# Minibinder mutations against TsaE

The target is the bacterial tRNA threonylcarbamoyladenosine biosynthesis protein TsaE.

Target sequence: MVRVTSSSPFETEEIGRRLGRLLKAGDIVCLFGDLGAGKTTMVKGIASSFGISSRDVTSASFTVIAGYPVTPPFYHIDLYRIESPDDLESTGIWDIIGGESVSVIEWAERLGDEKLVQSVRVYFEEPAEDIRVITIEGINEENWSDMQARQA

Starting binder: NMKIYKVGYEDKDGEIQEVEVEMSPAKFKRLKKRGVKILQAEGKDVSENNDISLFIDKEKGEFHVMLMTNNGFSYATFPLEELYAQ

Modelled complex:
Amino acid sequence: MVRVTSSSPFETEEIGRRLGRLLKAGDIVCLFGDLGAGKTTMVKGIASSFGISSRDVTSASFTVIAGYPVTPPFYHIDLYRIESPDDLESTGIWDIIGGESVSVIEWAERLGDEKLVQSVRVYFEEPAEDIRVITIEGINEENWSDMQARQA
Amino acid sequence: NMKIYKVGYEDKDGEIQEVEVEMSPAKFKRLKKRGVKILQAEGKDVSENNDISLFIDKEKGEFHVMLMTNNGFSYATFPLEELYAQ
Repeated sequence: MVRVTSSSPFETEEIGRRLGRLLKAGDIVCLFGDLGAGKTTMVKGIASSFGISSRDVTSASFTVIAGYPVTPPFYHIDLYRIESPDDLESTGIWDIIGGESVSVIEWAERLGDEKLVQSVRVYFEEPAEDIRVITIEGINEENWSDMQARQA
Repeated sequence: NMKIYKVGYEDKDGEIQEVEVEMSPAKFKRLKKRGVKILQAEGKDVSENNDISLFIDKEKGEFHVMLMTNNGFSYATFPLEELYAQ
């Protein structure tokens, strides 16, 4: 696992941008953290690695699924309002995640456990004032480290 | 030759925005090298291979060369006018 300290929204976006460079078609990123932990800021960072302007990434709490016509297709999913498995089924999420797209899911706790095993999992903690510790699981740690040595 | 570089800043509402800054690739490389040198002199384990971002602090009249490491960030700070100077 990778642990990165962030002391600002800008740093959180930069962490997201670096993570986004590791993602491929079919990848699912699950974000875990309290309200206000920086999840949407992370989505902005990840999306930017696909050429999506951060100003085009807004809250998806109401729409549940926001799609972006880039290559590979990018989806921002926010399950905040999903309270039951029946609600989840009605979203059409299972037809979207995986396959040819990259998906970033806020409030991924609502998915249940079976999809989490194959995902990239990002946990947000706030151990001190204005400090976030962001833990990333399910990525190749050598690829994370190698981006410093092999940056294009 | 001049290129467009996206430089971050925080707006009055606390949201992160970008502004486009024209500079030569040679100047961008020099800013990166200067940032690395300053941070190495401070004992930081950084190099020109680190991810670099530029960030403007309008209130202080400064900009930052931000280097992302495997587990955090380091900053070298410059007067804002150097970002726009030739």

All structures and binding outcomes here are predictions from modelled interfaces, not measurements.

## Asparagine 71 to threonine

How does this loop mutant compare with the starting baseline?

Prediction: It ranks about the same. Both residues hydrogen-bond to target Thr5 backbone to backbone, which may explain the tolerance. The baseline stays.

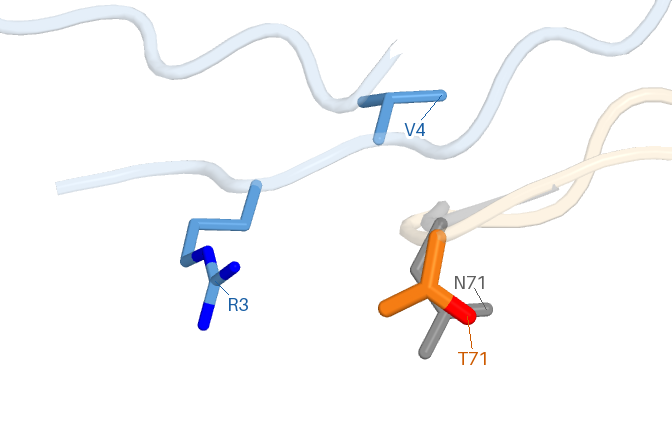
Asparagine 71 to threonine near Arg3 and Val4, with the old side chain gray, the new orange and target residues blue. Here and below, any dashes link polar atoms that lie close in one sampled model; a bond that most other predictions lack is treated as absent in the text.

## Aspartate 51 to glutamate

What does a longer acid do on strand 3?

Prediction: Computed binding goes up, making this the baseline. The salt bridge to target Arg21 persists, while the acid approaches the like-charged Glu14. These contacts leave the gain unexplained.

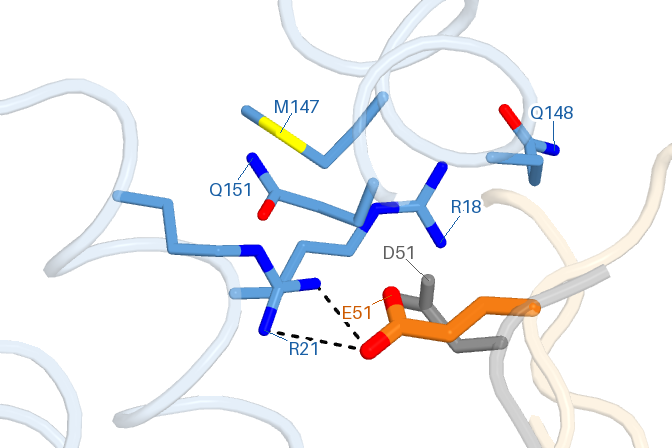
Aspartate 51 to glutamate near target Arg18 and Arg21.

## Phenylalanine 55 to threonine, threonine 69 to serine

What if two strand residues shrink?

Prediction: The mutant ranks far lower. Thr55 still touches target Phe10 and Ser69 keeps the backbone hydrogen bond to Arg18, but binder Ser53 loses target Phe10 and Glu14. Reduced aromatic packing may contribute, though neither mutation is isolated.

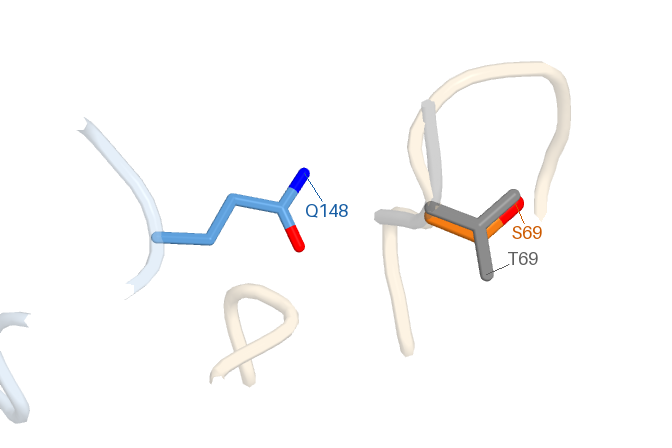
Threonine 69 to serine near target Gln148.

## Leucine 54 to phenylalanine, threonine 69 to glutamate

How do these strands take added bulk and charge?

Prediction: Computed binding goes down. Position 54 loses its faint contact with target Phe10, while Glu69 retains the backbone bond to Arg18. Binder Ser53 again loses both partners, and either mutation could be responsible.

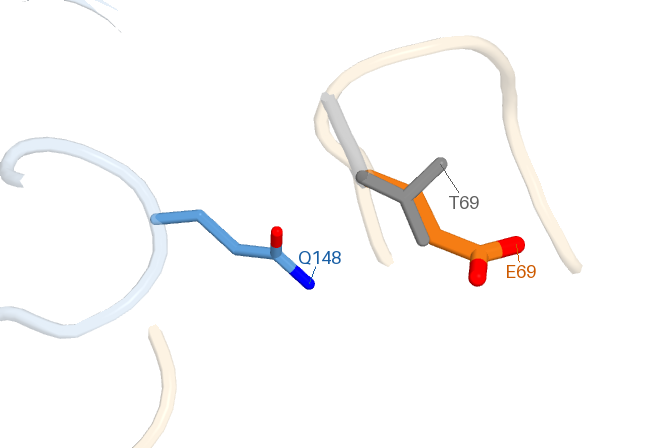
Threonine 69 to glutamate near target Gln148.

## Asparagine 70 to threonine, tyrosine 75 to serine

What happens with small hydroxyl side chains here?

Prediction: The ranking holds steady, and the baseline stays. Thr70 keeps the backbone hydrogen bond to target Trp144, but gives up packing there and contact with Ser145. Tyr75 only grazes target Glu11, so serine probably sacrifices little.

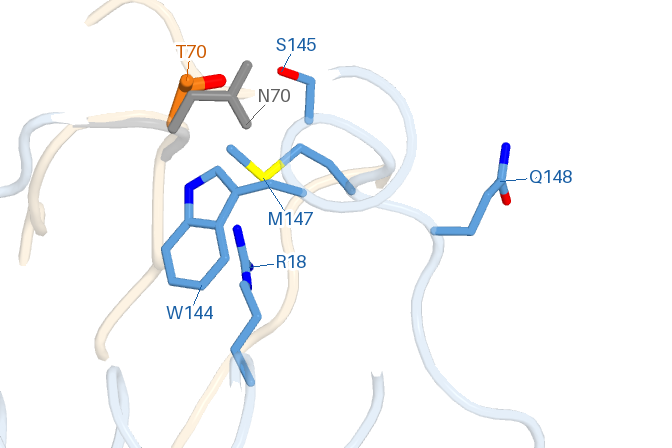
Asparagine 70 to threonine near target Trp144 and Ser145.

## Serine 53 to aspartate

Does a negative charge suit this strand 3 position?

Prediction: The mutant underperforms in silico. Serine packs against target Phe10 and hydrogen-bonds to Glu14. Aspartate instead forms a salt bridge with Arg17, but repulsion from Glu14 and the lost packing plausibly outweigh it.

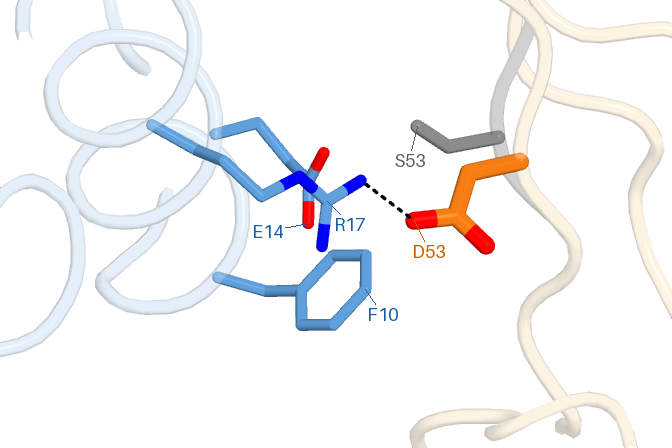
Serine 53 to aspartate near target Phe10, Glu14 and Arg17.

## Methionine 68 to aspartate, phenylalanine 73 to leucine

What follows from changing hydrophobic residues on strands 4 and 5?

Prediction: Computed binding goes down sharply, with no reliable pose. In the baseline, these residues together cover target Glu11, Glu14, Ile15, Arg18 and Trp144. Adding charge while removing a ring probably disrupts that packing.

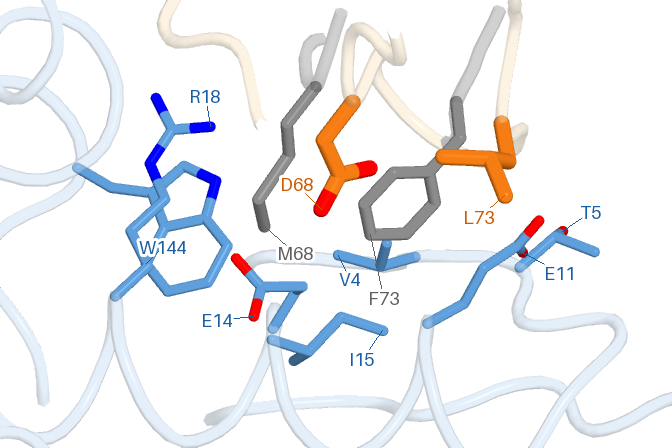
Methionine 68 to aspartate and phenylalanine 73 to leucine, overlaid on the baseline pose near target Ile15 and Trp144.

## Asparagine 71 to methionine, phenylalanine 73 to tyrosine

How do a hydrophobic loop residue and a ring hydroxyl fare?

Prediction: They rank far lower, and the binder cannot be placed confidently. The hydroxyl may fit poorly where Phe73 meets target Glu11, Glu14 and Ile15, or methionine may disturb the loop's bond to Thr5.

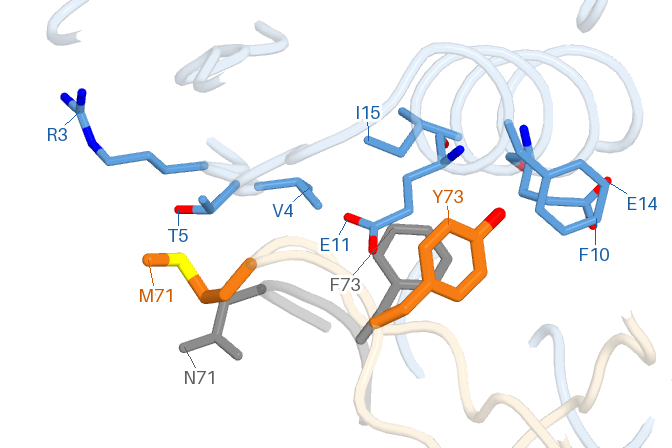
Asparagine 71 to methionine and phenylalanine 73 to tyrosine, overlaid on the baseline pose near target Thr5 and Ile15.

## Asparagine 70 to lysine

Does a long, positive side chain suit this loop?

Prediction: It ranks lower. The backbone bond to target Trp144 survives, but asparagine's packing and its hydrogen bond to Ser145 disappear. Binder Met68 also loses target Ile15 and Trp144, which may be why lysine costs more than threonine.

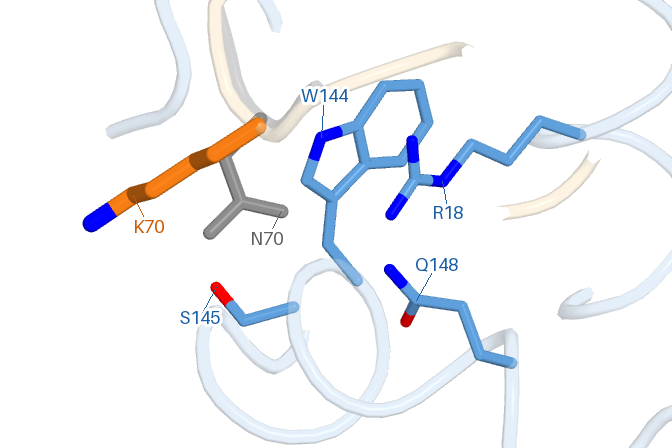
Asparagine 70 to lysine near target Trp144 and Ser145.

## Methionine 66 to histidine, asparagine 71 to threonine

What if a polar ring on strand 4 accompanies the loop threonine?

Prediction: The mutant outperforms the baseline in silico and replaces it. His66 preserves packing against target Phe10 and Glu11 and adds a hydrogen bond to Glu11. Thr71, neutral alone, still bonds to target Thr5, so histidine likely supplies the gain.

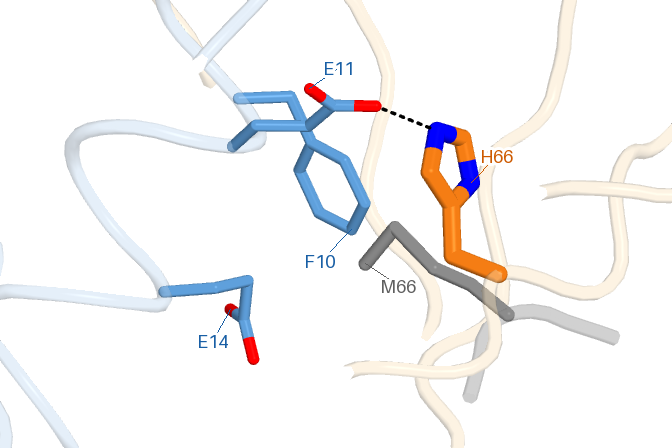
Methionine 66 to histidine near target Phe10 and Glu11.

## Lysine 32 to histidine, methionine 68 to isoleucine

How does a helix mutation combine with branching on strand 4?

Prediction: Computed binding drops steeply. Position 32 stops brushing target Gln151, and Ile68 meets Gln148 instead of Ile15, Arg18 and Trp144. Binder Thr69 and Asn70 lose hydrogen bonds while Glu51 and Ser53 gain contacts, suggesting a shifted interface.

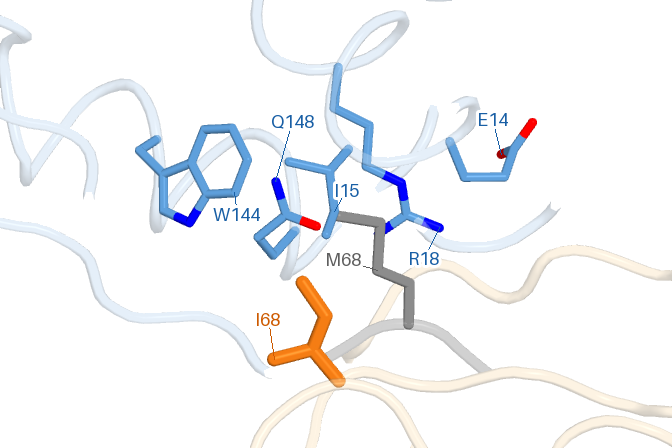
Methionine 68 to isoleucine near target Ile15, Trp144 and Gln148.

## Glutamate 51 to aspartate, histidine 66 to tyrosine

What comes of a shorter acid and a larger ring?

Prediction: The pair ranks higher and becomes the baseline. Asp51 forms salt bridges with target Arg18 and Arg21 rather than Arg17 and Arg21, and avoids Glu14. Tyr66 keeps packing against target Phe10 and Glu11 without histidine's hydrogen bond, while binder Ser53 leaves Phe10. Since aspartate ranks below glutamate earlier, tyrosine is the likelier contributor.

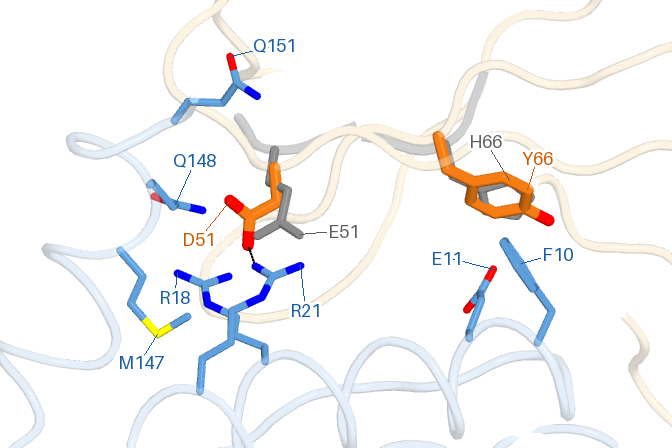
Glutamate 51 to aspartate and histidine 66 to tyrosine near target Phe10, Glu11, Arg18 and Arg21.

## Asparagine 70 to glutamine, phenylalanine 73 to lysine

What about a longer amide, plus a positive charge near the target's glutamates?

Prediction: This mutant underperforms badly in silico, leaving its pose uncertain. Lysine presumably cannot reproduce the ring's packing against target Glu11, Glu14 and Ile15, though glutamine may also upset contacts with Arg18, Trp144 and Ser145.

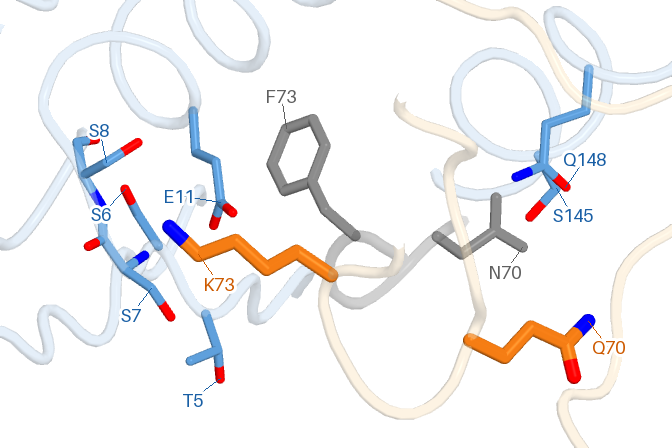
Asparagine 70 to glutamine and phenylalanine 73 to lysine, overlaid on the baseline pose near target Glu11 and Ser145.

## Threonine 71 to glycine

Does the side chain matter at a backbone contact?

Prediction: Without it, computed binding goes far down. The bond to target Thr5 remains, but binder Gln17, Asp51 and Met68 lose target Arg55, Arg18 and Ile15, respectively. Glycine's flexibility may loosen the loop and unsettle the wider interface.

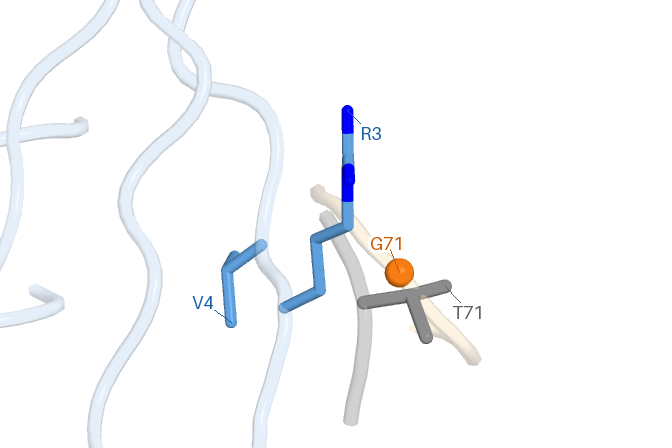
Threonine 71 to glycine near target Arg3 and Val4.

## Isoleucine 52 to phenylalanine, tyrosine 66 to leucine

What if strand 3 gains a ring and strand 4 gives one up?

Prediction: The mutant ranks much lower. Leu66 reaches target Phe10 but not Glu11. Binder Ser53 regains Phe10, and binder Gln17 loses target Arg55. Neither residue at 52 holds a target contact, so any effect there is probably indirect.

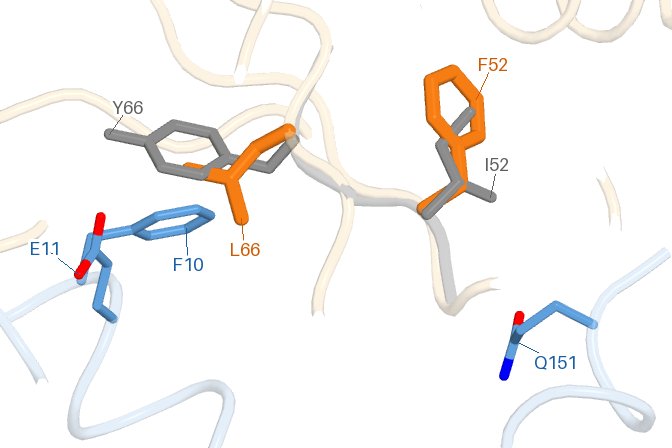
Isoleucine 52 to phenylalanine and tyrosine 66 to leucine, with target Phe10, Glu11 and Gln151.

## Asparagine 49 to aspartate, serine 53 to alanine

What results from charging a loop and removing a strand hydroxyl?

Prediction: Computed binding is about level, so neither mutation is kept. Position 49 still only skims the target around Ala149, and binder Gln17 loses target Arg55. Ala53 packs against target Phe10 and Glu14, perhaps offsetting serine's lost hydrogen bond.

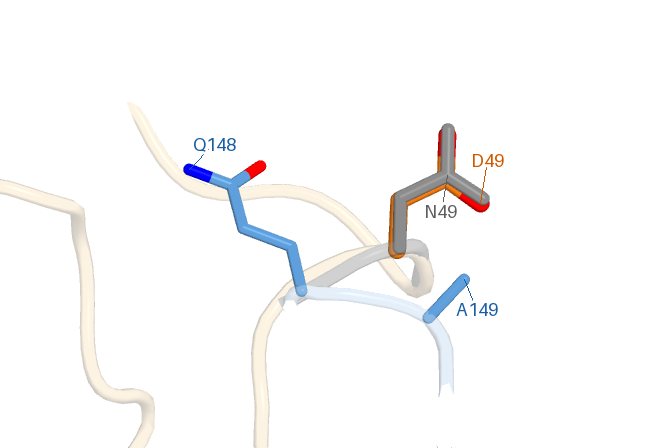
Asparagine 49 to aspartate near target Gln148 and Ala149.

## Asparagine 49 to tyrosine

How does a ring fare in this peripheral loop?

Prediction: It underperforms in silico. Tyrosine trades light contact with target Ala149 and Gln151 for a graze of Met147. Binder Ile16, Asn50 and Ser53 gain contacts, but Asp51 loses its salt bridge to target Arg18, possibly the greater cost.

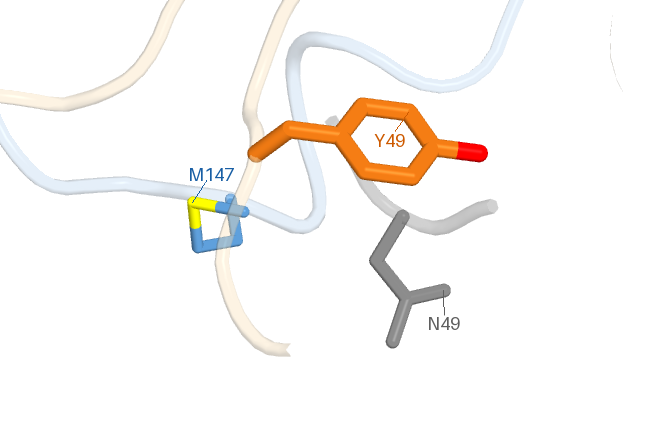
Asparagine 49 to tyrosine near target Met147, with the old binder overlaid on the new pose.

## Isoleucine 16 to aspartate

What does an acid do on strand 2?

Prediction: The mutant ranks far lower. Packing against target Pro9, Phe10 and Glu13 gives way to a hydrogen bond with Phe10's backbone and likely repulsion from Glu13. Binder Glu15 also loses its salt bridge to target Lys44.

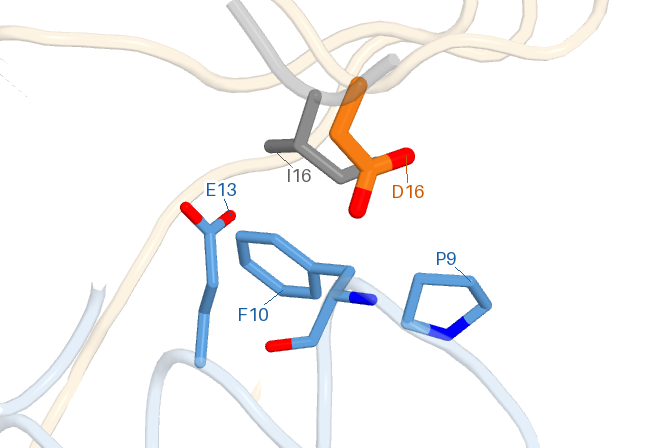
Isoleucine 16 to aspartate near target Pro9, Phe10 and Glu13.

## Phenylalanine 73 to isoleucine

How does a branched hydrophobic residue compare with the ring on strand 5?

Prediction: Computed binding goes down markedly. Ile73 touches target Glu11 but misses Glu14 and Ile15, and binder Asn70 stops packing against target Trp144. The ring's reach and shape appear to matter beyond hydrophobicity.

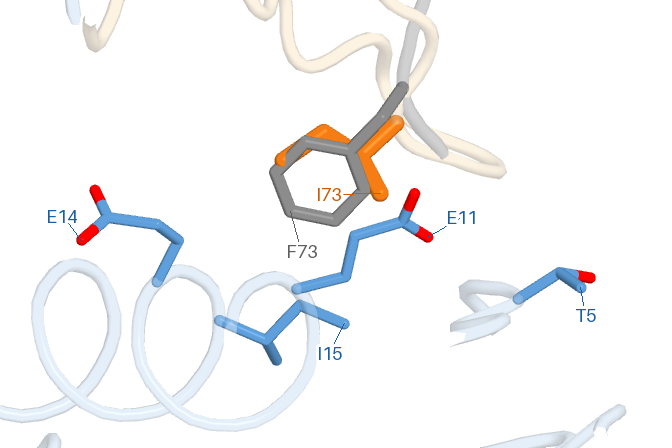
Phenylalanine 73 to isoleucine near target Glu11, Glu14 and Ile15.

## Methionine 66 to tyrosine and asparagine 71 to threonine, taken together

The best design carries these two net mutations and ranks far higher than the start. Because Thr71 alone changes little, Tyr66 probably accounts for the gain.

Final binder: NMKIYKVGYEDKDGEIQEVEVEMSPAKFKRLKKRGVKILQAEGKDVSENNDISLFIDKEKGEFHVYLMTNTGFSYATFPLEELYAQ

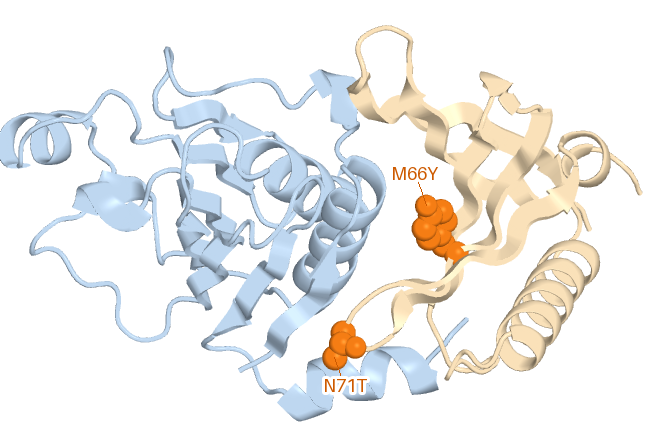
The final complex, with the target pale blue, the binder pale orange and side chains that differ from the start as orange spheres.

The predictions favor hydrophobic and aromatic packing along the target's helical surface from Pro9 to Arg18. Binder Ile16, Phe55 and Tyr66 gather around target Phe10, while binder Phe73 and the unbranched Met68 cover target Ile15, with Met68 also reaching Trp144.

Around this core, they favor binder acids at 15, facing target Lys44, and at 51, facing Arg18 and Arg21. They also prefer a small, neutral residue at 53 and asparagine or threonine at 70 and 71. They disfavor acids at 16 and 53 beside target glutamates, lysine at 70, glycine at 71, tyrosine at 49, and every tested mutant that replaces binder Met68 or Phe73.